Substitutions in a minibinder against a Devosia iron chaperone

The target, an iron chaperone from Devosia sp. or possibly one domain of it: MTVEPDNAGVAGSAAVDAYLARTPEPFRQAMADIRALLRSAAPDAREALVYGVPGIRQKGPLVCYAAFKAHCGFYPMDPVLLERFAPELTGFKTAKGTIQFTPDQPVPADLILRIVAARLEQDKAKGGRRG

The starting binder, a 76-residue minibinder: NNLSNLSKEELEEKFPGFLDRAVELYMKGKLPKVEIMLWAMSVLRKHGVPDEKIEEYAKDLFDLFMKRVEEKRRRQ

Modelled complex:
């Protein structure tokens, strides 16, 4: 994905800041909690709005997260990962590539960290793929 | 043999139902952009698109979807 010069990493973090500022509680804190986990798990990734919602990227998008009127979403950006983690997602509404949650039942931090680690491995392997 | 070399035009011809439905759901406020992107990836995977091409083709479908949304907004 091509990034325009105006969307450099600093501009991306400011956009995520603005998104969180517009998000009402308790959803704002749920978004902030995920943001902190992502900064810890992927310190070299850049923050951005990705398809209109907060996320992080390296070569491409790694994960995204969002707040809506009645729920939140966490998006591993790879539909196959949900199948791999399915046994640990009982209790969450899932669709291909989407984990739906609410602030009072957040996605466990350990699971988010493991999903991000898997996405980082996939992103690293993009340049070394064998067909 | 594989779906490894599709142009944007060919993607539009192969997935018109996805594009029509994506525009409808988005314009009604039923599905956000990020979920439309993930849905495009799932549709492509279901049709046997190689993993290495899914993100590229999904981006093409997303661009086509956004173009149609912009065209509809301009006419309203």

The site combined aromatic and nonpolar target residues (Y51, V53, F68, Y75, M77, P79, V80) with charged ones such as E83 and K126. The binder met it mainly with helix 3, helped by the preceding loop and helix 4. All structures and binding effects here came from prediction rather than measurement.

Each variant was built on the template, the best design so far, which was initially the starting binder. Target residues are always labelled as such; all others belong to the binder.

The first variant combined M37A, I54L, K59E and F62Y. M37 and F62 had rested on target Y51, while I54 and K59 had no steady partner. The result was a looser predicted binder than the template. A37 and Y62 still met target Y51, but the binder shifted and K33 left that ring. L54 and E59 only grazed the target, perhaps too little to compensate.

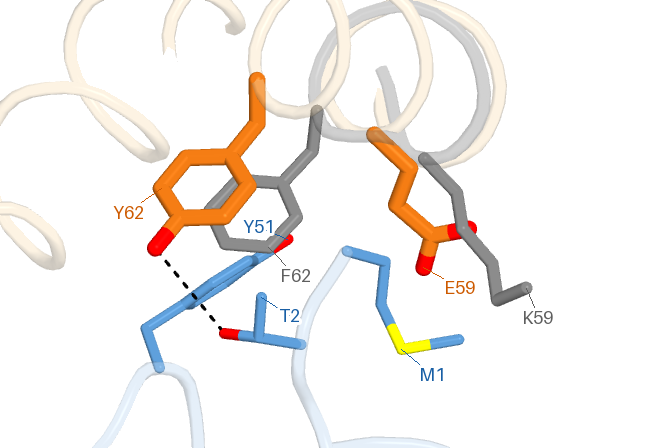
K59E and F62Y near target M1, T2 and Y51, with old side chains gray, new ones orange and target residues blue. In every panel, a dashed line is a polar contact in that particular model; the text counts only contacts that most of the models share.

Next came V34A, E52R and E55K. V34 had touched target Y51, V53 and Y75, E55 had paired with target K126, and E52 had been free. Introducing these sharply lowered predicted affinity. A34 kept only target V53, while K55, in a shifted pose, paired with target D78 but sat near target R119. Lost nonpolar packing and repulsion between positive charges were both plausible causes.

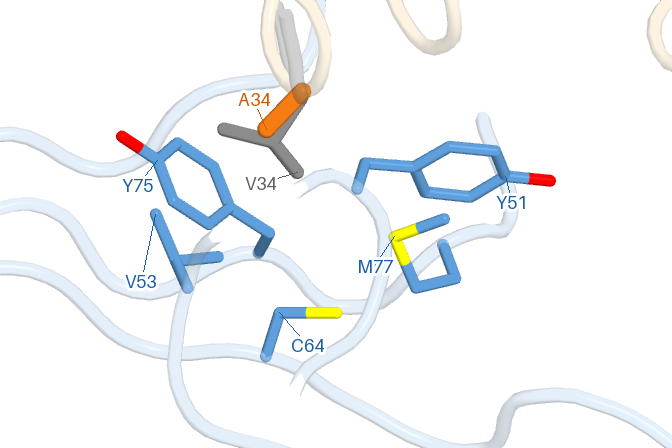
V34A among target Y51, V53, C64, Y75 and M77.

G17A and E35A were tried with M37A and F62Y. G17 lay off the interface, E35 hydrogen-bonded to target Y75, and the other two touched target Y51. The variant showed a loss in computed affinity. A35 made no steady contact, and as the binder moved, the salt bridges to target E83 and K126 broke. Alanine cannot accept a side-chain hydrogen bond, which may have mattered.

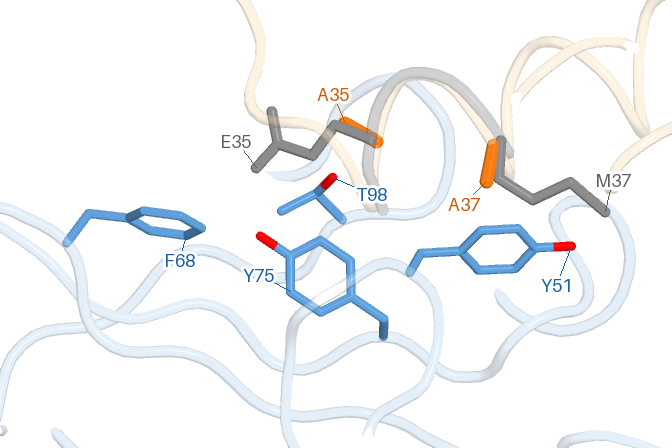
E35A and M37A with target Y51, F68, Y75 and T98.

Another variant carried K33E, D51Y, E55Y and K59E. K33 had leaned on target Y51 and E55 had paired with target K126; D51 and K59 had no steady contacts. The set was predicted to be beneficial, and it became the template. In a shifted pose, binder Y51 hydrogen-bonded to target D78 and covered target P79 and V80, which let it bury surface that aspartate had left unused. Y55 hydrogen-bonded to target Y51 and met target P61, and I54 reached target P79. The added aromatic packing probably helped, though no substitution was isolated.

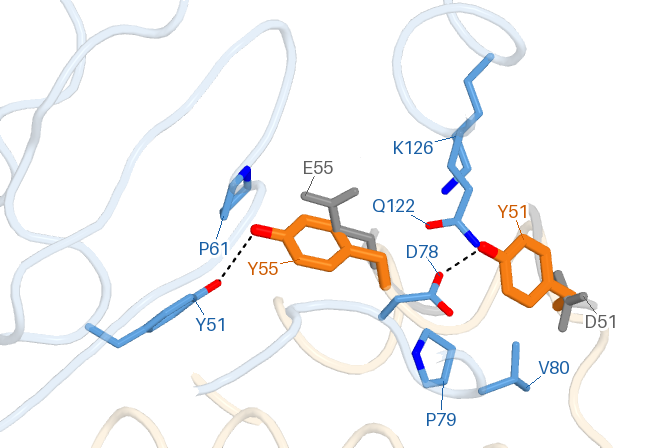
D51Y and E55Y with target Y51, P61, D78, P79, V80 and K126.

R45Q, Y51N, E52A and F62L followed. R45 and binder Y51 had shared target P79 and V80 and bonded to target E83 and D78, respectively; F62 touched target Y51, and E52 was free. This was a much looser binder in the prediction. None of the new residues held a steady contact, suggesting that shorter side chains could not span the gap.

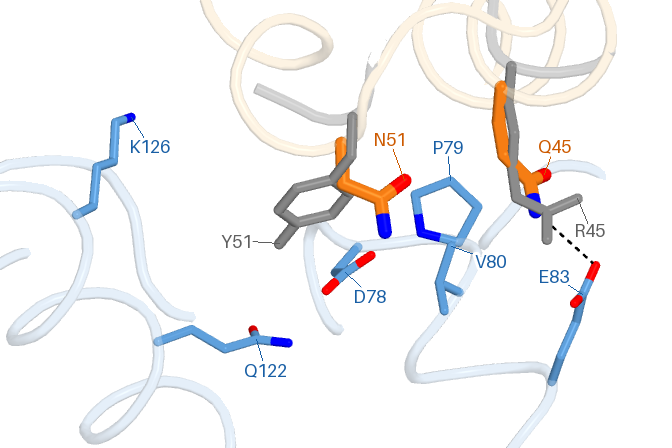
Y51N and R45Q near target D78, P79, V80 and E83.

P32M, I54W and F62V replaced residues lying against target F68, P79 and Y51, respectively. They greatly reduced expected affinity. M32 kept target F68 and W54 moved to target V80, but V62 lost its partner and E35 left target Y75. Losing the ring at 62 or the loop's rigid proline could have contributed.

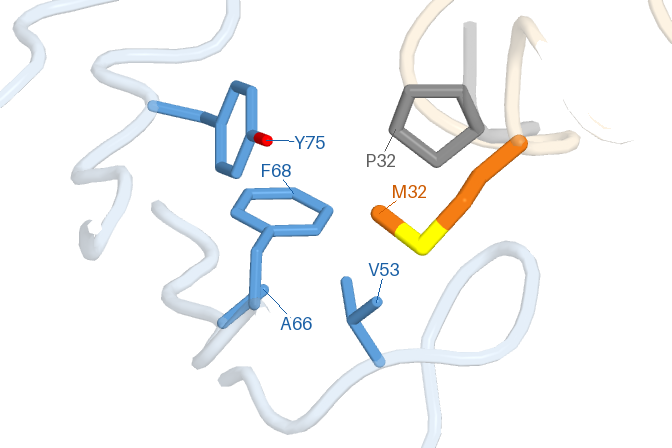
P32M beside target V53, A66, F68 and Y75.

P32T, E33L, M37V and W39E altered contacts with target F68 (P32), Y51 (E33 and M37) and K96 (W39). Modelled affinity fell below the template's. All those partners were retained, and E39 added a salt bridge to target K96. That exposed charge pair may have been worth less than the hydrogen bond from E35 to target Y75, which disappeared.

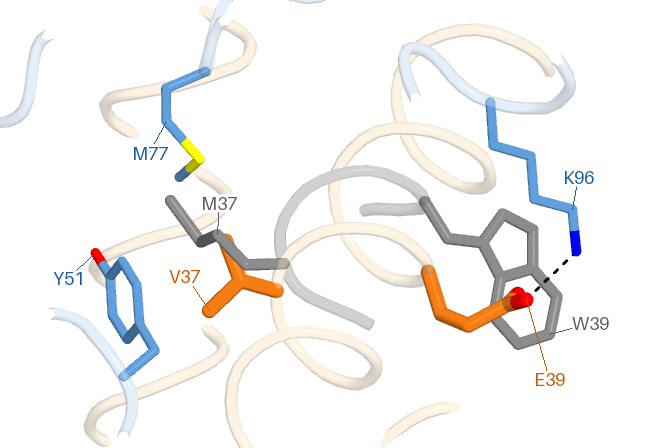
M37V and W39E with target Y51, M77 and K96.

Then came K28S, M37A and Y55D. K28 lay off the interface, M37 touched target Y51, and Y55 hydrogen-bonded to that tyrosine and rested on target P61. The combination was predicted to favor binding and became the template. D55 kept target P61 and restored a salt bridge to target K126, while binder Y51 gained a hydrogen bond to target R119. An acid plausibly suited this basic patch. M37A had also appeared in two losing variants, so its own effect remained unclear.

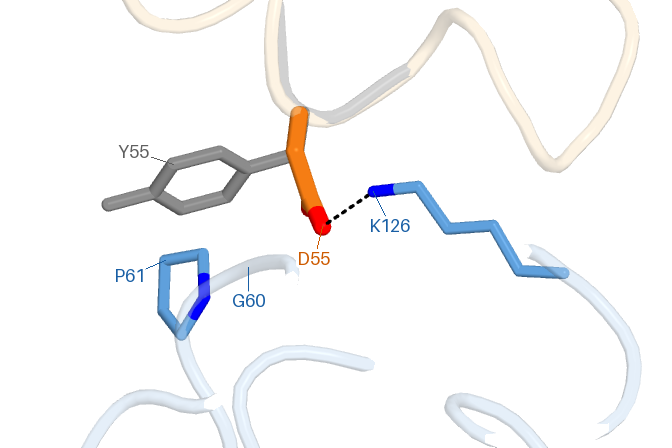
Y55D near target G60, P61 and K126, with the old binder laid onto the new pose.

E33K and A37M restored starting residues, alongside L38A and F62Y. L38 had lain across target M77, P79 and G97, A37 and F62 touched target Y51, and E33 merely brushed the target. The resulting binder was predicted to be looser. A38 kept only target G97. Although M37 reached target M77 and other contacts formed, they apparently did not replace the leucine's nonpolar bulk.

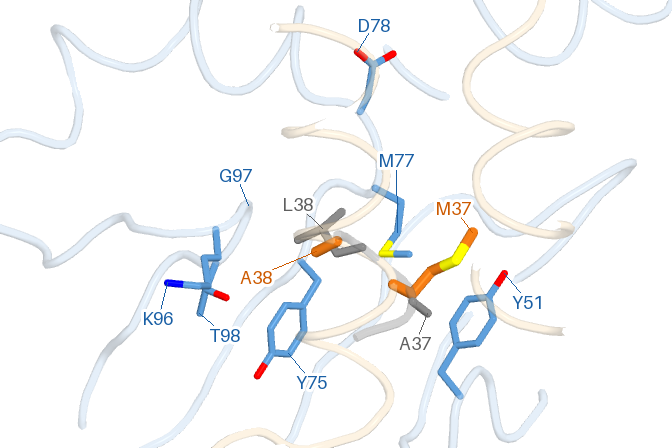
L38A and A37M with target Y51, Y75, M77 and G97.

E33D, E52Q and F62Y were chemically conservative. E33 had grazed target Y51 and G52, E52 had grazed target K126, and F62 sat on target Y51. Introducing them lowered computed affinity steeply. Their own contacts changed little, but E35 let go of target Y75. The contacts did not readily explain so large a drop.

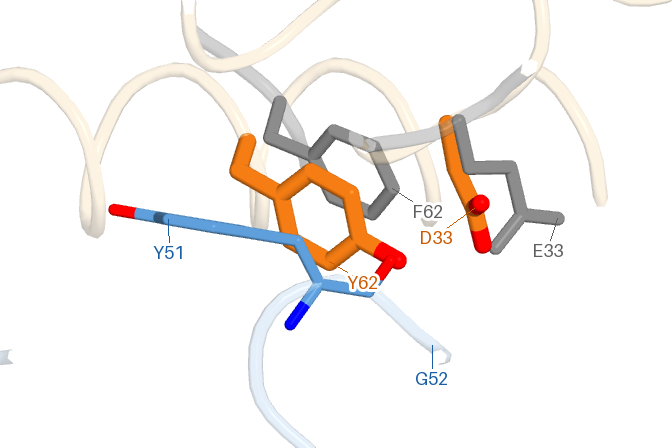
F62Y and E33D beside target Y51 and G52.

In E33N, R45Y, D55R and F62W, the replaced residues had touched target Y51 (E33 lightly, and F62), V80 (R45), and P61 and K126 (D55). A large loss in affinity was predicted. R55 gave up the salt bridge and approached target R119, which lost its hydrogen bond with binder Y51. As with the earlier lysine, positive charge at 55 seemed ill suited.

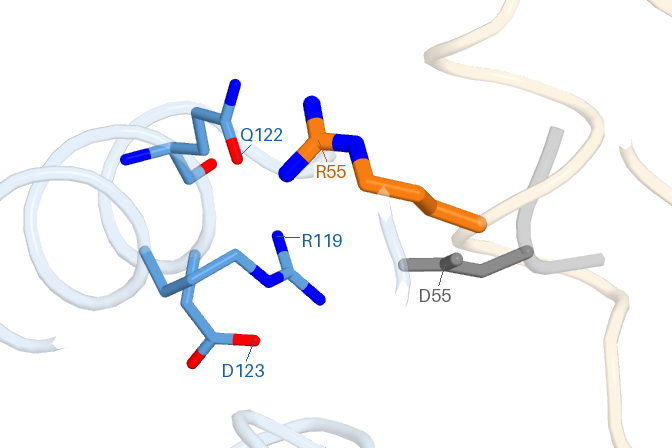
D55R near target R119, Q122 and D123, with the old binder laid onto the new pose.

P32A, M41R, E52R and E59Q came next. P32 had rested on target F68 and M41 on target M77 and P79; E52 brushed target K126, and E59 paired with target R57. The set was predicted to be strongly detrimental. The binder shifted, A32 lost contact, R41 turned to target F68 and Q59 hydrogen-bonded to target K96. Arginine probably fitted poorly on methionine's nonpolar patch, and glutamine could not sustain the salt bridge.

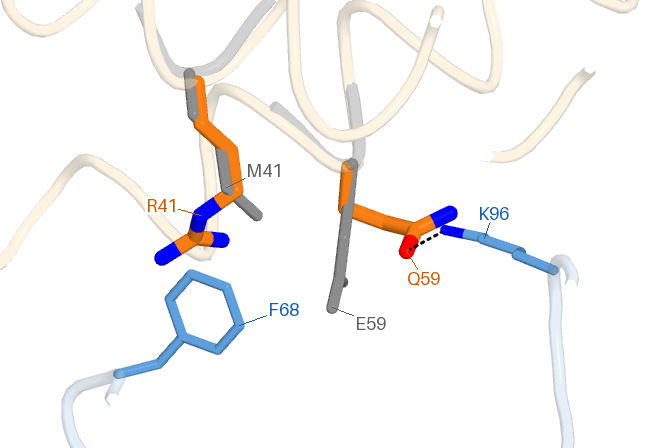
M41R and E59Q with target F68 and K96, the old binder laid onto the new pose.

E33D, E35D, A37I and F62L changed the hydrogen-bond partner of target Y75 (E35) and the residues around target Y51. The modelled binder was far looser than the template. It took a different pose, with D35 bonded to target Y51 and the others near target K96. Perhaps the shorter acid could not hold the original alignment.

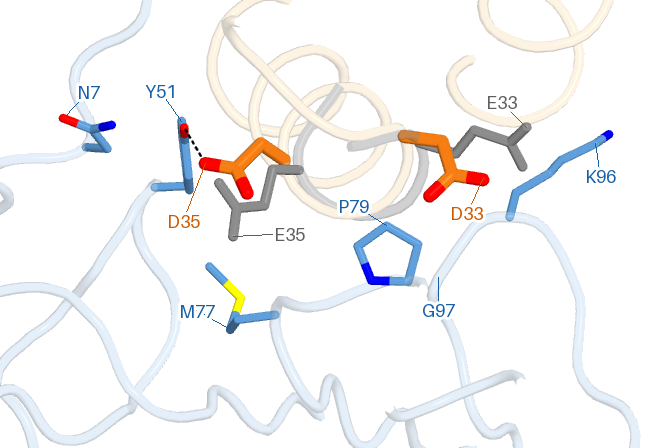
E35D and E33D with target Y51, M77 and K96, the old binder laid onto the new pose.

P32W, S42L and Y51D were tested together. P32 had touched target F68, S42 target P79, and binder Y51 target R119, Q122 and K126. Predicted affinity dropped heavily. W32 added target H71 and L42 kept its partner, but D51 made no steady contact and E35 left target Y75. Even near basic residues, aspartate seemed unable to replace tyrosine's reach.

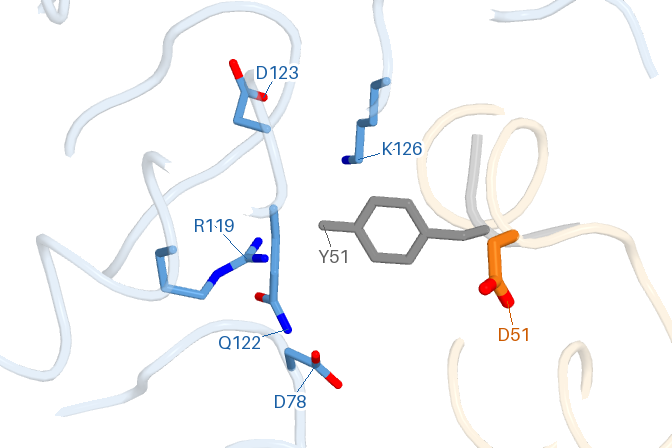
Y51D near target D78, R119, Q122 and K126.

V34A, L38I, D55A and A58L affected the nonpolar contacts of V34 and L38, the bridge from D55 to target K126, and A58's light touch on target Y51. The variant showed a severe loss in expected affinity. No reliable binding arrangement emerged, so new contacts could not be read. Removing both packing and a charge pair may have been responsible.

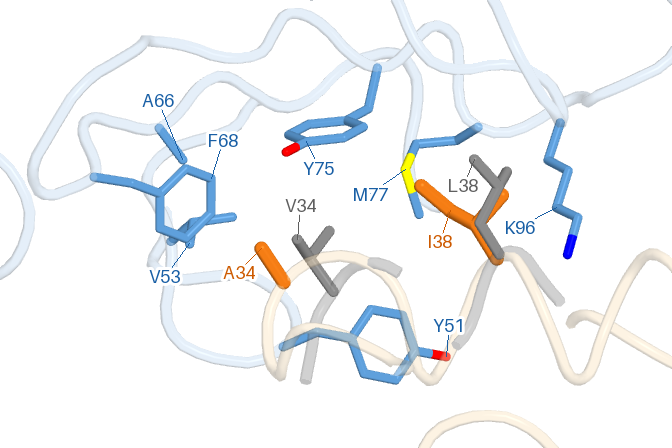
L38I and V34A near target Y51, V53, Y75 and M77, with the variant laid onto the earlier design's pose.

E33M, Y51K and E52R replaced two marginal glutamates and the tyrosine bonded to target R119. They were predicted to be very unfavorable. M33 met target Y51, but neither K51 nor R52 found a steady partner, and D55 left target P61. Added positive charge likely clashed with the basic target helix.

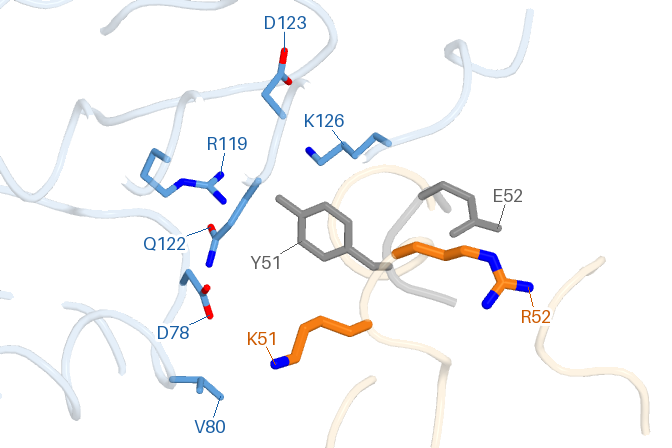
Y51K and E52R near target R119, Q122, D123 and K126.

V34L, L38V and Y51F reshaped the residues facing target Y51, V53 and Y75 (V34), M77, P79 and G97 (L38), and R119, Q122 and K126 (binder Y51). The computed binder was again much looser. L34 kept its partners, but in a shifted pose V38 touched only target K96 and F51 only target Q122, while P32 and E35 disengaged. Side-chain shape and the tyrosine hydroxyl may both have counted.

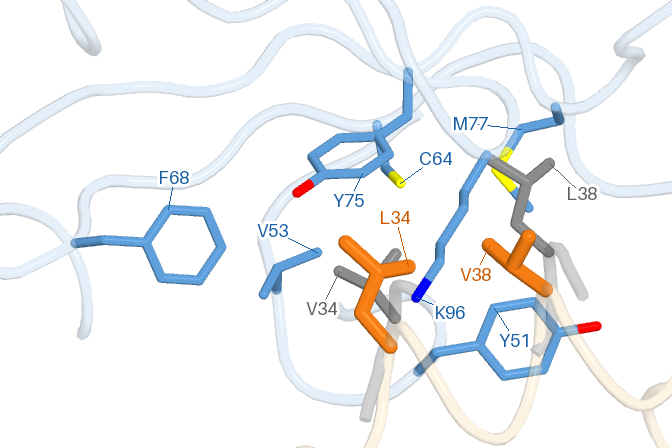
V34L and L38V among target Y51, V53, Y75, M77 and K96.

L38I, Y51D, D55E and E59K changed the leucine on target M77 and P79 and the partners of target R119, K126 and R57, respectively. They substantially lowered modelled affinity. The binder shifted; I38 still met target M77 and E55 kept its salt bridge, but D51 was idle and K59 lost target R57. Those last two changes were the likelier causes.

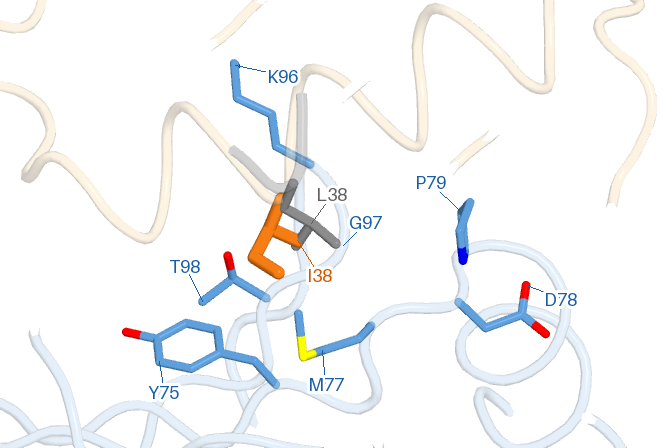
L38I with target Y75, M77, P79 and G97.

The best design was therefore the template produced by K28S, M37A and Y55D. It differed from the start by K28S, K33E, M37A, D51Y, E55D and K59E, and was predicted to bind far better, with a confidently modelled interface.

Its sequence: NNLSNLSKEELEEKFPGFLDRAVELYMSGKLPEVEIALWAMSVLRKHGVPYEKIDEYAEDLFDLFMKRVEEKRRRQ

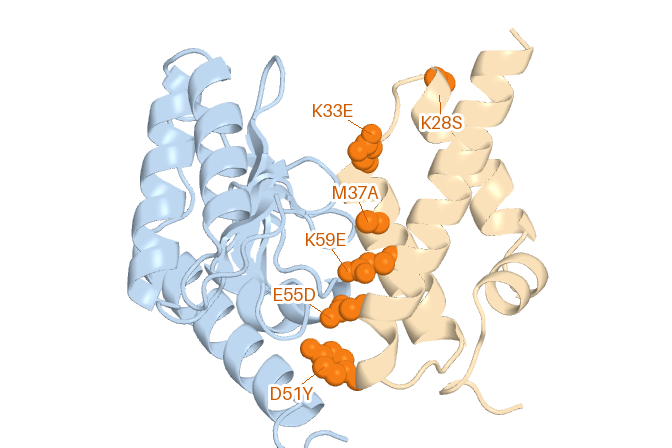
The final complex, with the target pale blue, the binder pale orange and side chains differing from the start as orange spheres.

Because substitutions always came in groups, preferences at single positions remained inferences. The predictions favored a closely fitted nonpolar face: P32 on target F68, V34 among target Y51, V53 and Y75, L38 and M41 over target M77 and P79, and F62 on target Y51, where alanine sufficed at 37. Around it they favored E35 hydrogen-bonding to target Y75, R45 against target V80, tyrosine at 51 reaching target R119, and acids at 55 and 59 facing target K126 and R57. They disfavored shrinking 34 or 38, shortening 35, replacing P32, F62 or binder Y51 even with similar residues, and introducing positive charge at 41, 51, 52 or 55.